Designing a nanobody against a thioredoxin-like fold protein

How does a binder grip a surface where charged and greasy side chains lie close together? Covering nonpolar groups is generally favourable, but stripping water from a polar group is costly unless a new partner replaces it. That is the problem posed by this site, formed by helices and a loop on a thioredoxin-like fold domain-containing protein from Alphaproteobacteria.

Target sequence: MKQTSKNTPLITRRAFVGAGAASAAFSILPTGALHADDMLENALSPRVIGNADAPIHVAEYYSMTCGHCADFHNNTYPKVKAKLIDEGIVRFELRPFPLDGLALRAHALVRAVPETKFFPLVKMLLAKQPVWARAADPVAELQKMARLAGIGTDEFNGIMQNRPLLEGIVNQRQKGIDQWRISSTPSFVVNDDSVLAGNMSYEEFAEALSAYGA

Starting nanobody (VHH): QVQLVESGGALVQPGGSLRLSCAASGFTSDILYMRWYRQAPGKEREWVAAIYSYTGSKTYEDSVKGRFTISRDDARNTVYLQMNSLKPEDTAVYYCAANLWDDRGGLILDENYQHWGQGTQVTVSS

Backbone model:
């Protein structure tokens, strides 16, 4: 019995010459597969703010659960943004350096959102770090913060279990260790040349960058 | 409970090749990644290569890139380090290490919290 060993393409392929504009060959790739790969690649791509032509590039290795990182972002970064980034002097990049599994989850959350929401979400989480990072159930508090940013329960849970994203972030931490010997947060790589370790005031930050023409 | 057993260390001449194996057993949770480290006499232990469990992504320290290849055989729970074009400075005890996935955030990237094997000696005589 041949059942319809008719997966014979006859019927189907011939009938679909209608999509046979030459450009139809273009659509043989499944959109979902390309979309998923693009989303992961984007989530692991650099997170940079400021003018692409800025003469100084500063890359900060930071952890979402590090108190000194929250201090820098709450008390120093506003002046760095206003006086250096917005003035076109510094192009500023954030690189993940999770110190613990909670930080790893927070890094995944901020990187899984659309890129335009990355910096605002990081700002909110670091401003409220004591509220969520020291809570009795920090992941539940992180989820409440995610809801404020428009991230529903199913999306949040999917991010928390996205092993490829989480592995990619751990790999970026390892690259910081291997290439720059990062051992604490915050740490700042300037122009792919030198590393400034530790929290600092705006005046200290600007002074350190003066060697590069700031 | 987690046991890592390295093998394959030997004496070889410069330019030679070796393949190290790390057999892993006793897992109580998922492995996040496995790494090879090495320690030459009088020097600190240094990272050599890593492989991540979900993605299969591989990373290498600069001095071994292009000469060493890390790989994994899931059926045998074994990680390999293929070492080609060996040099006297590759002489060291080679260690296999693993970090396990911990849903509660016990991901500890500090080498003091990794599971370690006993090591296997590689000697490249000039």
């Amino acid at each position: 019995m041949k059942q319809t060993s008719k997966n014979t393409p006859l019927i189907t392929r011939r009938a679909f010459v209608g999509a046979g504009a030459a450009s139809a060959a273009f659509s043989i790739l499944p959109t979902g597969a390309l979309h998923a790969d693009d989303m992961l690649e984007n989530a692991l791509s650099p997170r940079v703010i400021g003018n692409a032509d800025a003469p100084i590039h500063v890359a900060e290795y930071y952890s979402m659960t590090c108190g000194h990182c929250a201090d820098f972002h709450n008390n120093t970064y506003p002046k760095v943004k206003a006086k250096l980034i917005d003035e076109g002097i510094v192009r500023f990049e954030l690189r993940p350096f999770p110190l613990d599994g909670l930080a790893l989850r927070a890094h995944a959350l901020v990187r899984a959102v659309p890129e335009t929401k990355f910096f605002p979400l990081v700002k909110m989480l670091l401003a409220k770090q004591p509220v969520w990072a020291r809570a009795a159930d920090p992941v539940a508090e992180l989820q409440k913060m995610a809801r404020l940013a428009g991230i529903g329960t199913d999306e949040f849970n999917g991010i928390m279990q996205n092993r490829p994203l989480l592995e990619g972030i751990v790999n970026q931490r390892q690259k910081g260790i291997d290439q720059w010997r990062i051992s604490s947060t915050p740490s700042f790589v300037v122009n792919d040349d030198s590393v400034l370790a530790g929290n600092m005031s705006y005046e200290e930050f600007a002074e350190a960058l003066s060697a590069y023409g700031a | 409970q987690v046991q890592l057993v390295e093998s394959g260390g030997a004496l070889v001449q410069p330019g030679g090749s070796l393949r190290l194996s790390c057999a892993a057993s006793g897992f109580t949770s998922d492995i996040l990644y496995m790494r090879w480290y090495r320690q030459a006499p009088g020097k600190e232990r240094e990272w050599v290569a890593a492989i991540y469990s979900y993605t299969g992504s591989k990373t290498y320290e600069d001095s071994v890139k292009g000469r060493f290849t890390i790989s994994r055989d899931d059926a045998r729970n074994t990680v390999y380090l293929q070492m080609n074009s060996l040099k006297p400075e590759d002489t060291a005890v080679y260690y296999c290490a693993a970090n396990l996935w911990d849903d509660r955030g016990g991901l500890i990237l500090d080498e003091n919290y990794q599971h370690w094997g006993q090591g296997t000696q590689v000697t490249v005589s000039s």

All structures and binding changes here are computational predictions, not laboratory observations. Residues are numbered sequentially along each chain, without an antibody numbering scheme, and mutations always refer to the binder.

In the binder's CDR2 loop, Ser53 grazes target Glu167, while Ser57 has no steady contact. Would swapping the starting design for Ser53Phe+Ser57Thr improve binding?

Prediction: Yes, a large improvement, and both mutations carry forward. Phe53 still only grazes Glu167, and Thr57 finds no partner. Elsewhere, binder Leu109 gains a backbone hydrogen bond with target Arg173, and binder Leu32 leaves target Glu167. The benefit may be indirect, and neither mutation can be credited alone.

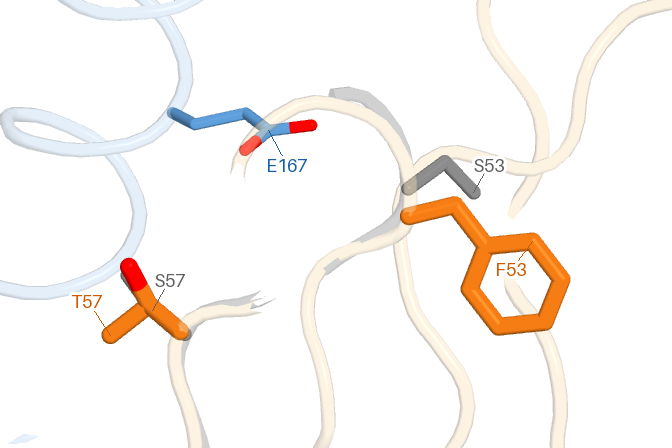
Ser53Phe+Ser57Thr beside target Glu167, with old side chains gray, new ones orange and target residues blue. Dashes in these pictures mark polar contacts in a single prediction; some don't hold up in repeat predictions, and the text doesn't count them.

Binder Phe53 brushes target Glu167, and Glu111 in CDR3 has no lasting contact. Would Phe53Arg+Glu111Asp help or hurt the interaction?

Prediction: Hurt, badly. No reliable bound structure emerges, so contacts cannot explain the loss or assign it to either mutation.

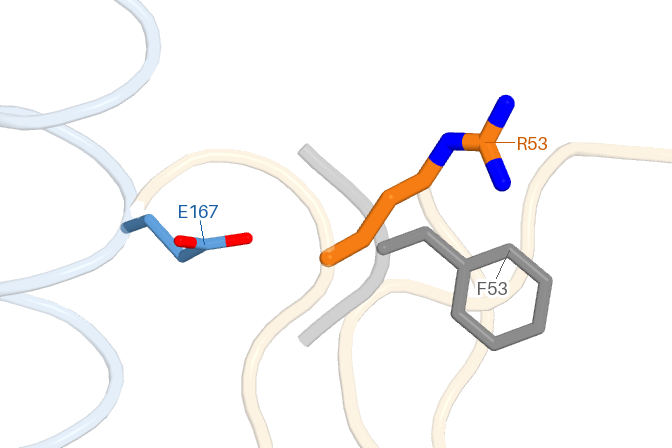
Phe53Arg beside target Glu167.

Tyr52 in CDR2 rests against target Glu167, Val170 and Asn171, while Gly106 in CDR3 skims target Asp100 and Gly101. What's the verdict on Tyr52Ser+Gly106His?

Prediction: Unfavourable, with much weaker binding and no dependable pose. Serine probably cannot cover the surface that tyrosine does, although histidine might also disturb a loop shape that glycine permits.

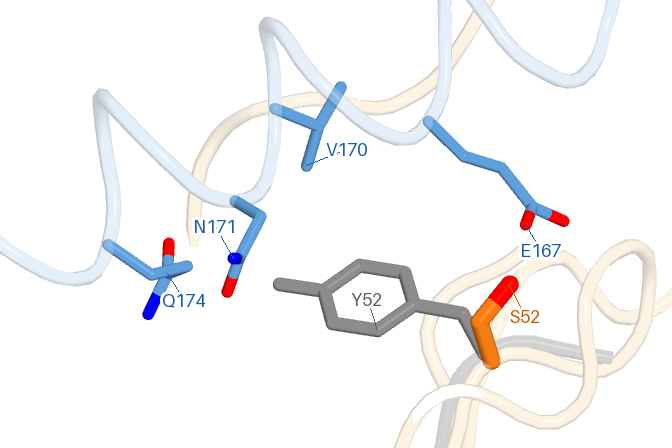
Tyr52Ser laid onto the earlier design's pose, with target Glu167, Val170, Asn171 and Gln174.

Thr55 in CDR2 touches target Pro164 and forms hydrogen bonds, through backbone and side chain, with target Glu167. Binder Gly106 lies at the edge of target Asp100 and Gly101. Does Thr55Asn+Gly106Asn undermine what the best design so far does well?

Prediction: Yes, severely. The binder's placement becomes uncertain. Asparagine may fail to reproduce threonine's hydrogen-bond geometry, or losing the glycine may strain CDR3.

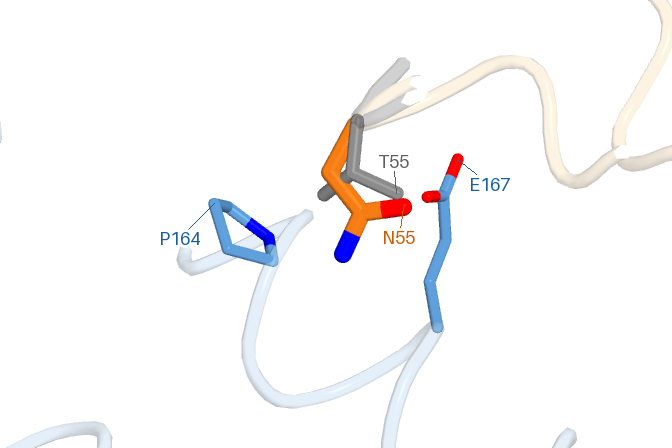
Thr55Asn laid onto the earlier design's pose, with target Pro164 and Glu167.

Binder Tyr52 covers target Glu167, Val170 and Asn171, and binder Thr59 just reaches that same asparagine. Would switching to Tyr52Arg+Thr59Ser improve binding?

Prediction: No, a major setback, with no trustworthy complex to inspect. Flexible, charged arginine is plausibly a poor substitute for a flat ring, though Thr59Ser may contribute.

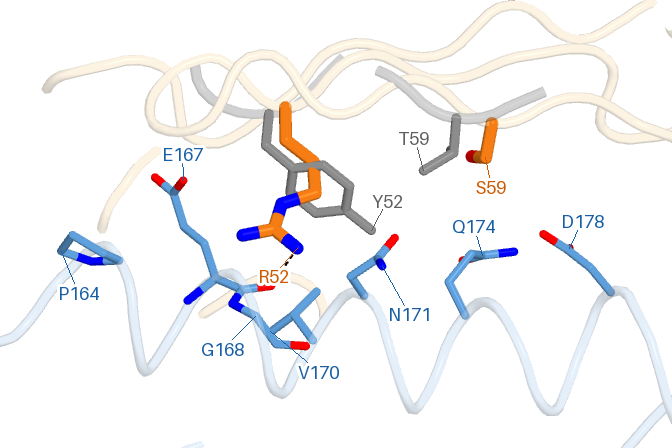
Tyr52Arg+Thr59Ser with target residues including Glu167, Val170, Asn171 and Gln174.

Asp30 in CDR1 forms a salt bridge with target Arg163. Would Asp30Glu help or hurt?

Prediction: Hurt. Glu30 keeps the salt bridge, and binder Leu32 regains its packing against target Glu167, so the contacts do not explain the decline. The longer, more flexible side chain may cost more to hold in place.

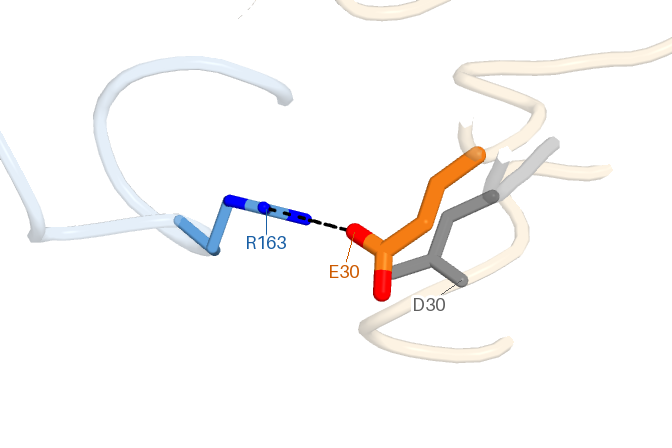
Asp30Glu beside target Arg163.

Glu111 sits in CDR3 without a steady target partner. What's the verdict on Glu111Met?

Prediction: Favourable, with much stronger binding, and the mutation carries forward. The pose shifts, and Met111 nestles against target Pro98, Leu99, Asp100, Val170 and Arg173, making a backbone hydrogen bond with Arg173. Binder Leu109 trades its contact with target Pro98 and its bond with Arg173 for a backbone-to-backbone hydrogen bond with target Gly101. Uncharged, pliable methionine probably suits this partly nonpolar patch, where glutamate would have to shed water close to the target's negative Asp100.

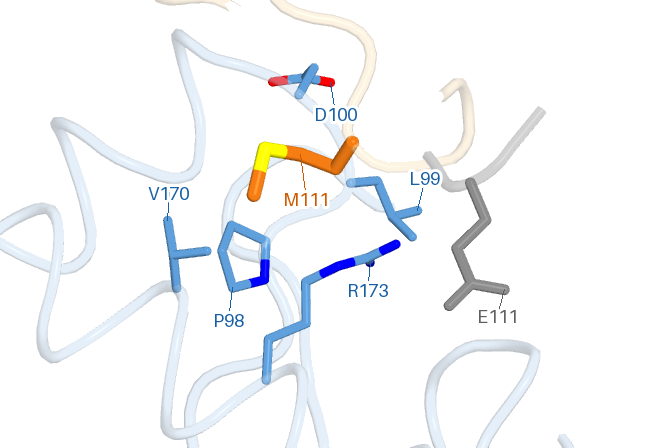
Glu111Met with the old binder laid onto the new pose, among target Pro98, Leu99, Asp100, Val170 and Arg173.

In CDR3, Asn99 makes no lasting contact, while Leu107 lies against target Gly101, Leu102, Arg105 and Val139. Does Asn99Lys+Leu107Ile undermine the best design so far?

Prediction: No, it builds on it, and both mutations are kept. Ile107 no longer packs against Gly101 but retains the other partners and adds a backbone-to-backbone hydrogen bond with target Leu102. Binder Met111 gains a similar bond with target Leu99. Isoleucine branches close to the backbone and may favour an extended shape suited to this pairing. Lys99 has no steady target contact, but could help indirectly.

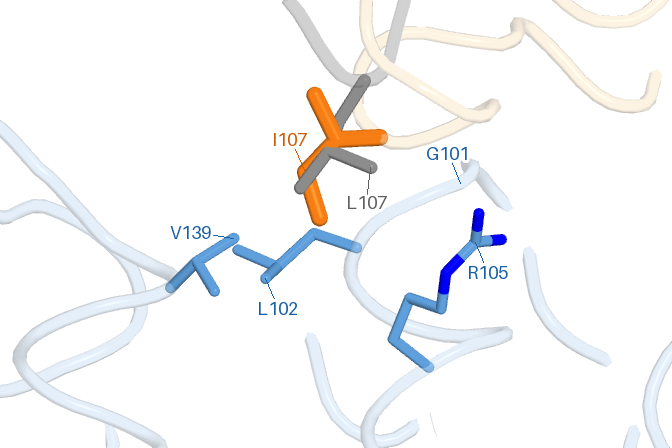
Leu107Ile among target Gly101, Leu102, Arg105 and Val139.

Arg35 in CDR1 leans on target Gln174 and hydrogen-bonds to it, while binder Leu109 pairs its backbone with that of target Gly101. Would adopting Arg35His+Leu109Arg improve binding?

Prediction: No, a large setback. His35 touches Gln174 without the hydrogen bond, and Arg109 loses the backbone pairing, merely grazing target Leu99 and Asp100. Binder Tyr52 also loses a hydrogen bond it now makes with target Asn171 in the best design so far. These missing bonds probably matter, but either mutation could be chiefly responsible.

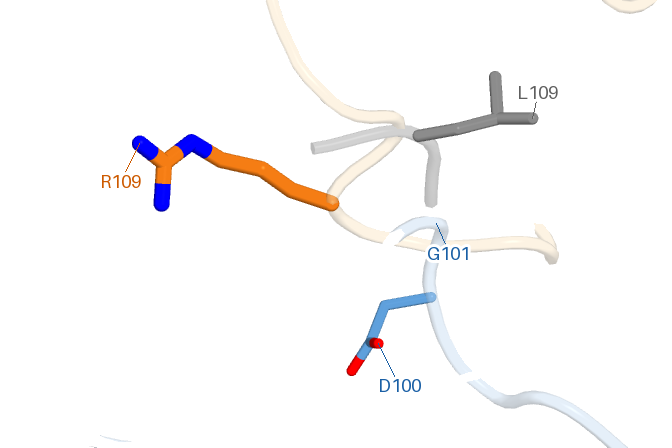
Leu109Arg beside target Asp100 and Gly101.

Leu32 in CDR1 now rests on target Val170. Binder Tyr52 covers target Glu167, Val170 and Asn171, hydrogen-bonding to the asparagine. Would Leu32Met+Tyr52Val help or hurt?

Prediction: Hurt, greatly. The binder adopts a different pose, in which Met32 still meets Val170 but Val52 only brushes Glu167. Losing tyrosine's ring and hydroxyl is the likelier cause, though this variant does not isolate it.

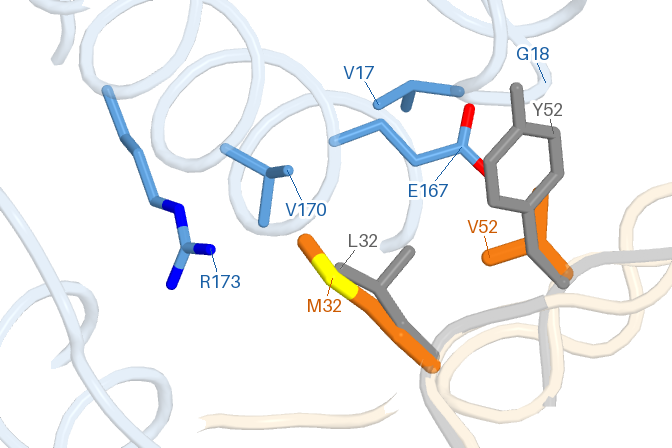
Leu32Met+Tyr52Val with the old binder laid onto the new pose, showing target Val17, Gly18, Glu167, Val170 and Arg173.

Binder Leu32 makes a nonpolar contact with target Val170. What's the verdict on Leu32Arg?

Prediction: Unfavourable, with far weaker binding and no convincing pose. A likely reason is that arginine brings a charge against valine, which has no polar side-chain group to satisfy it.

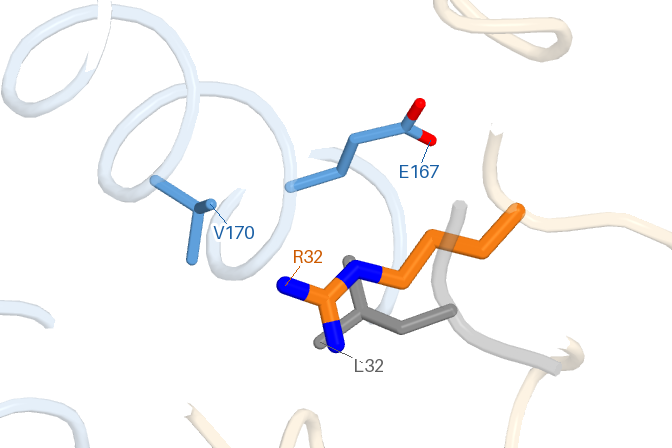
Leu32Arg beside target Glu167 and Val170.

Tyr54 in CDR2 lies against target Arg163 and Pro164 and has a backbone hydrogen bond with target Glu167. Binder Leu109 bonds to the backbone of target Gly101. Does Tyr54Ile+Leu109Ile undermine the interaction?

Prediction: No, it keeps pace, but it is not carried forward. Ile54 preserves tyrosine's contacts and adds packing against Glu167, while Ile109 only skims target Asp100 and Gly101. Binder Tyr33 gains contact with target Gln174, and binder Phe53 a backbone hydrogen bond with Glu167. In exchange, binder Arg35 loses its hydrogen bond to Gln174, and binder Tyr52 and Met111 come off target Val170. Gains and losses appear to cancel.

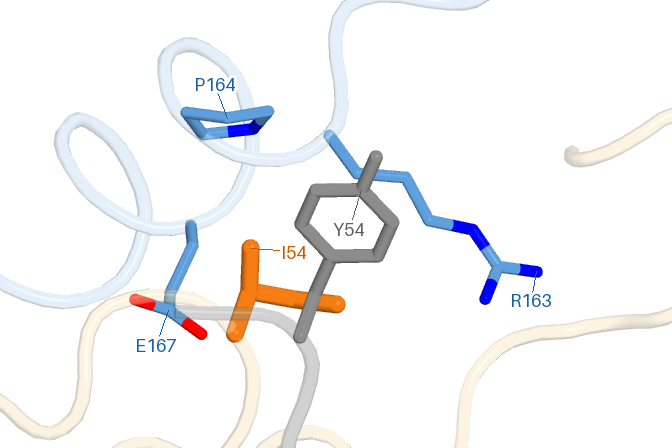
Tyr54Ile beside target Arg163, Pro164 and Glu167.

In CDR3, Trp101 presses against target Leu104, Arg163 and Leu166, while Asp110 scarcely reaches target Leu99. Would swapping the best design so far for Trp101Gln+Asp110Tyr improve binding?

Prediction: No, a severe setback, leaving the bound arrangement unresolved. Smaller, polar glutamine probably cannot replace a broad ring against the target's leucines, though the added bulk of Tyr110 could also interfere.

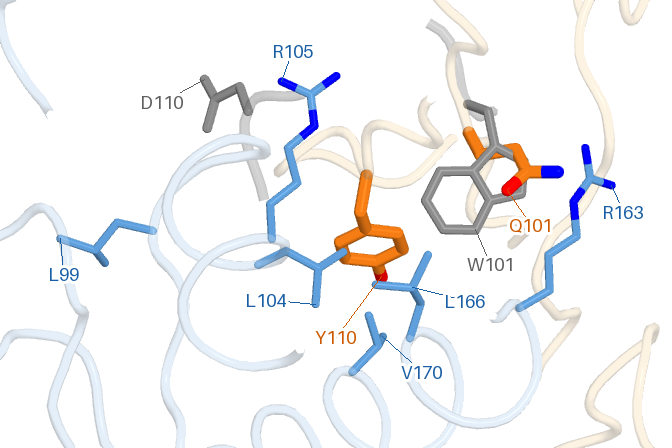
Trp101Gln+Asp110Tyr with target residues including Leu99, Leu104, Arg163 and Leu166.

Binder Tyr52 spans target Glu167, Val170 and Asn171, and binder Gly105 makes a backbone hydrogen bond with target Arg105. Would Tyr52Ser+Gly105Asp help or hurt?

Prediction: Hurt, by a wide margin, and no credible pose appears. Aspartate may restrict a backbone that needs glycine's freedom. Still, every variant replacing Tyr52 fares much worse, which points to that residue's importance even though another mutation always accompanies it.

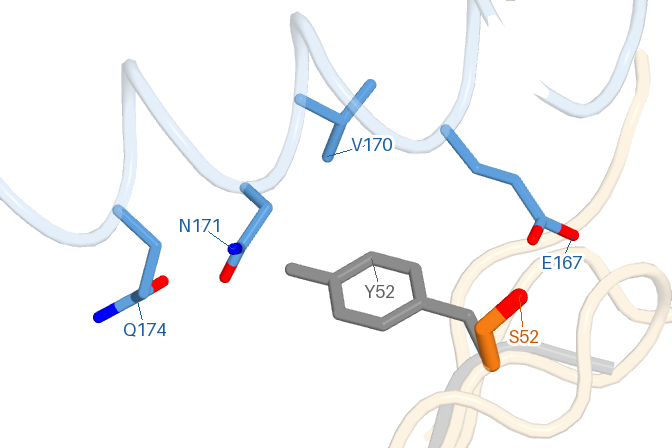
Tyr52Ser laid onto the earlier design's pose, beside target Glu167, Val170, Asn171 and Gln174.

Binder Thr55 sits against target Pro164 and hydrogen-bonds with target Glu167. What's the verdict on Thr55Gly?

Prediction: Unfavourable, with weaker binding. Gly55 keeps only the backbone hydrogen bond with Glu167, the pose shifts, and binder Arg35 loses its hydrogen bond to target Gln174. Threonine's compact, hydroxyl-bearing side chain probably helps seat CDR2 on the target helix.

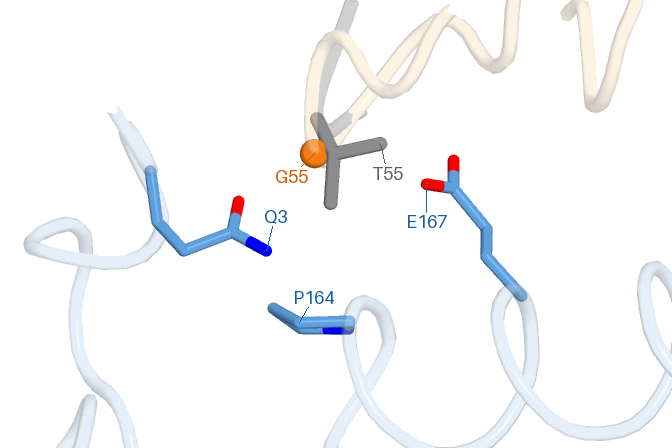
Thr55Gly with target Gln3, Pro164 and Glu167.

The best design overall carries Ser53Phe+Ser57Thr+Asn99Lys+Leu107Ile+Glu111Met. It is predicted to bind far better than the starting nanobody, and its interface is modelled with confidence.

Final sequence: QVQLVESGGALVQPGGSLRLSCAASGFTSDILYMRWYRQAPGKEREWVAAIYFYTGTKTYEDSVKGRFTISRDDARNTVYLQMNSLKPEDTAVYYCAAKLWDDRGGIILDMNYQHWGQGTQVTVSS

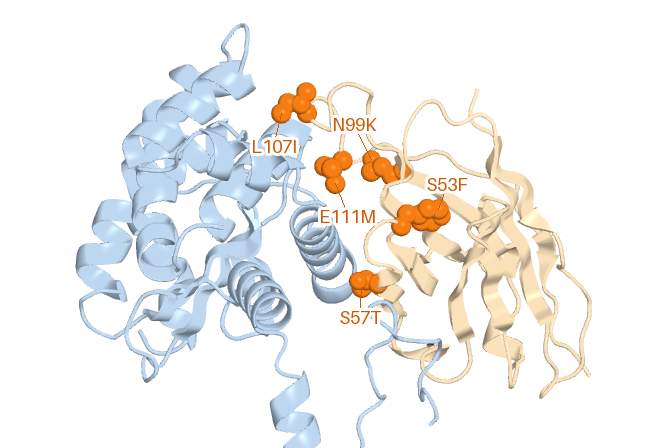
The whole final complex, with the target pale blue, the binder pale orange and side chains that differ from the start as orange spheres.

What does this target want from a binder? Along its helical stretch from Arg163 to Asp178, the predictions favour nonpolar packing edged with well-placed polar partners. On the binder, that means aromatic Tyr52 across target Glu167, Val170 and Asn171, nonpolar Leu32 on Val170, and broad Trp101 against target Leu104 and Leu166. Short, acidic Asp30 pairs with target Arg163, Thr55 offers its hydroxyl to Glu167, and Arg35 bonds with target Gln174. Binder position 54 appears to accept isoleucine as well as tyrosine.

Around target Pro98 to Arg105, the predictions favour a CDR3 that combines hydrophobic side chains with backbone pairing, through Ile107, Leu109 and especially Met111, the only gain traced to a single mutation. Binder Phe53, Thr57 and Lys99 are worth keeping, although their separate roles are unresolved. The predictions argue against a charge at binder position 32 or 111, a longer acid at 30 and removal of the side chain at 55. With less certainty, because the mutations come in pairs, they also discourage replacing Arg35, Tyr52, Trp101 or the CDR3 glycines.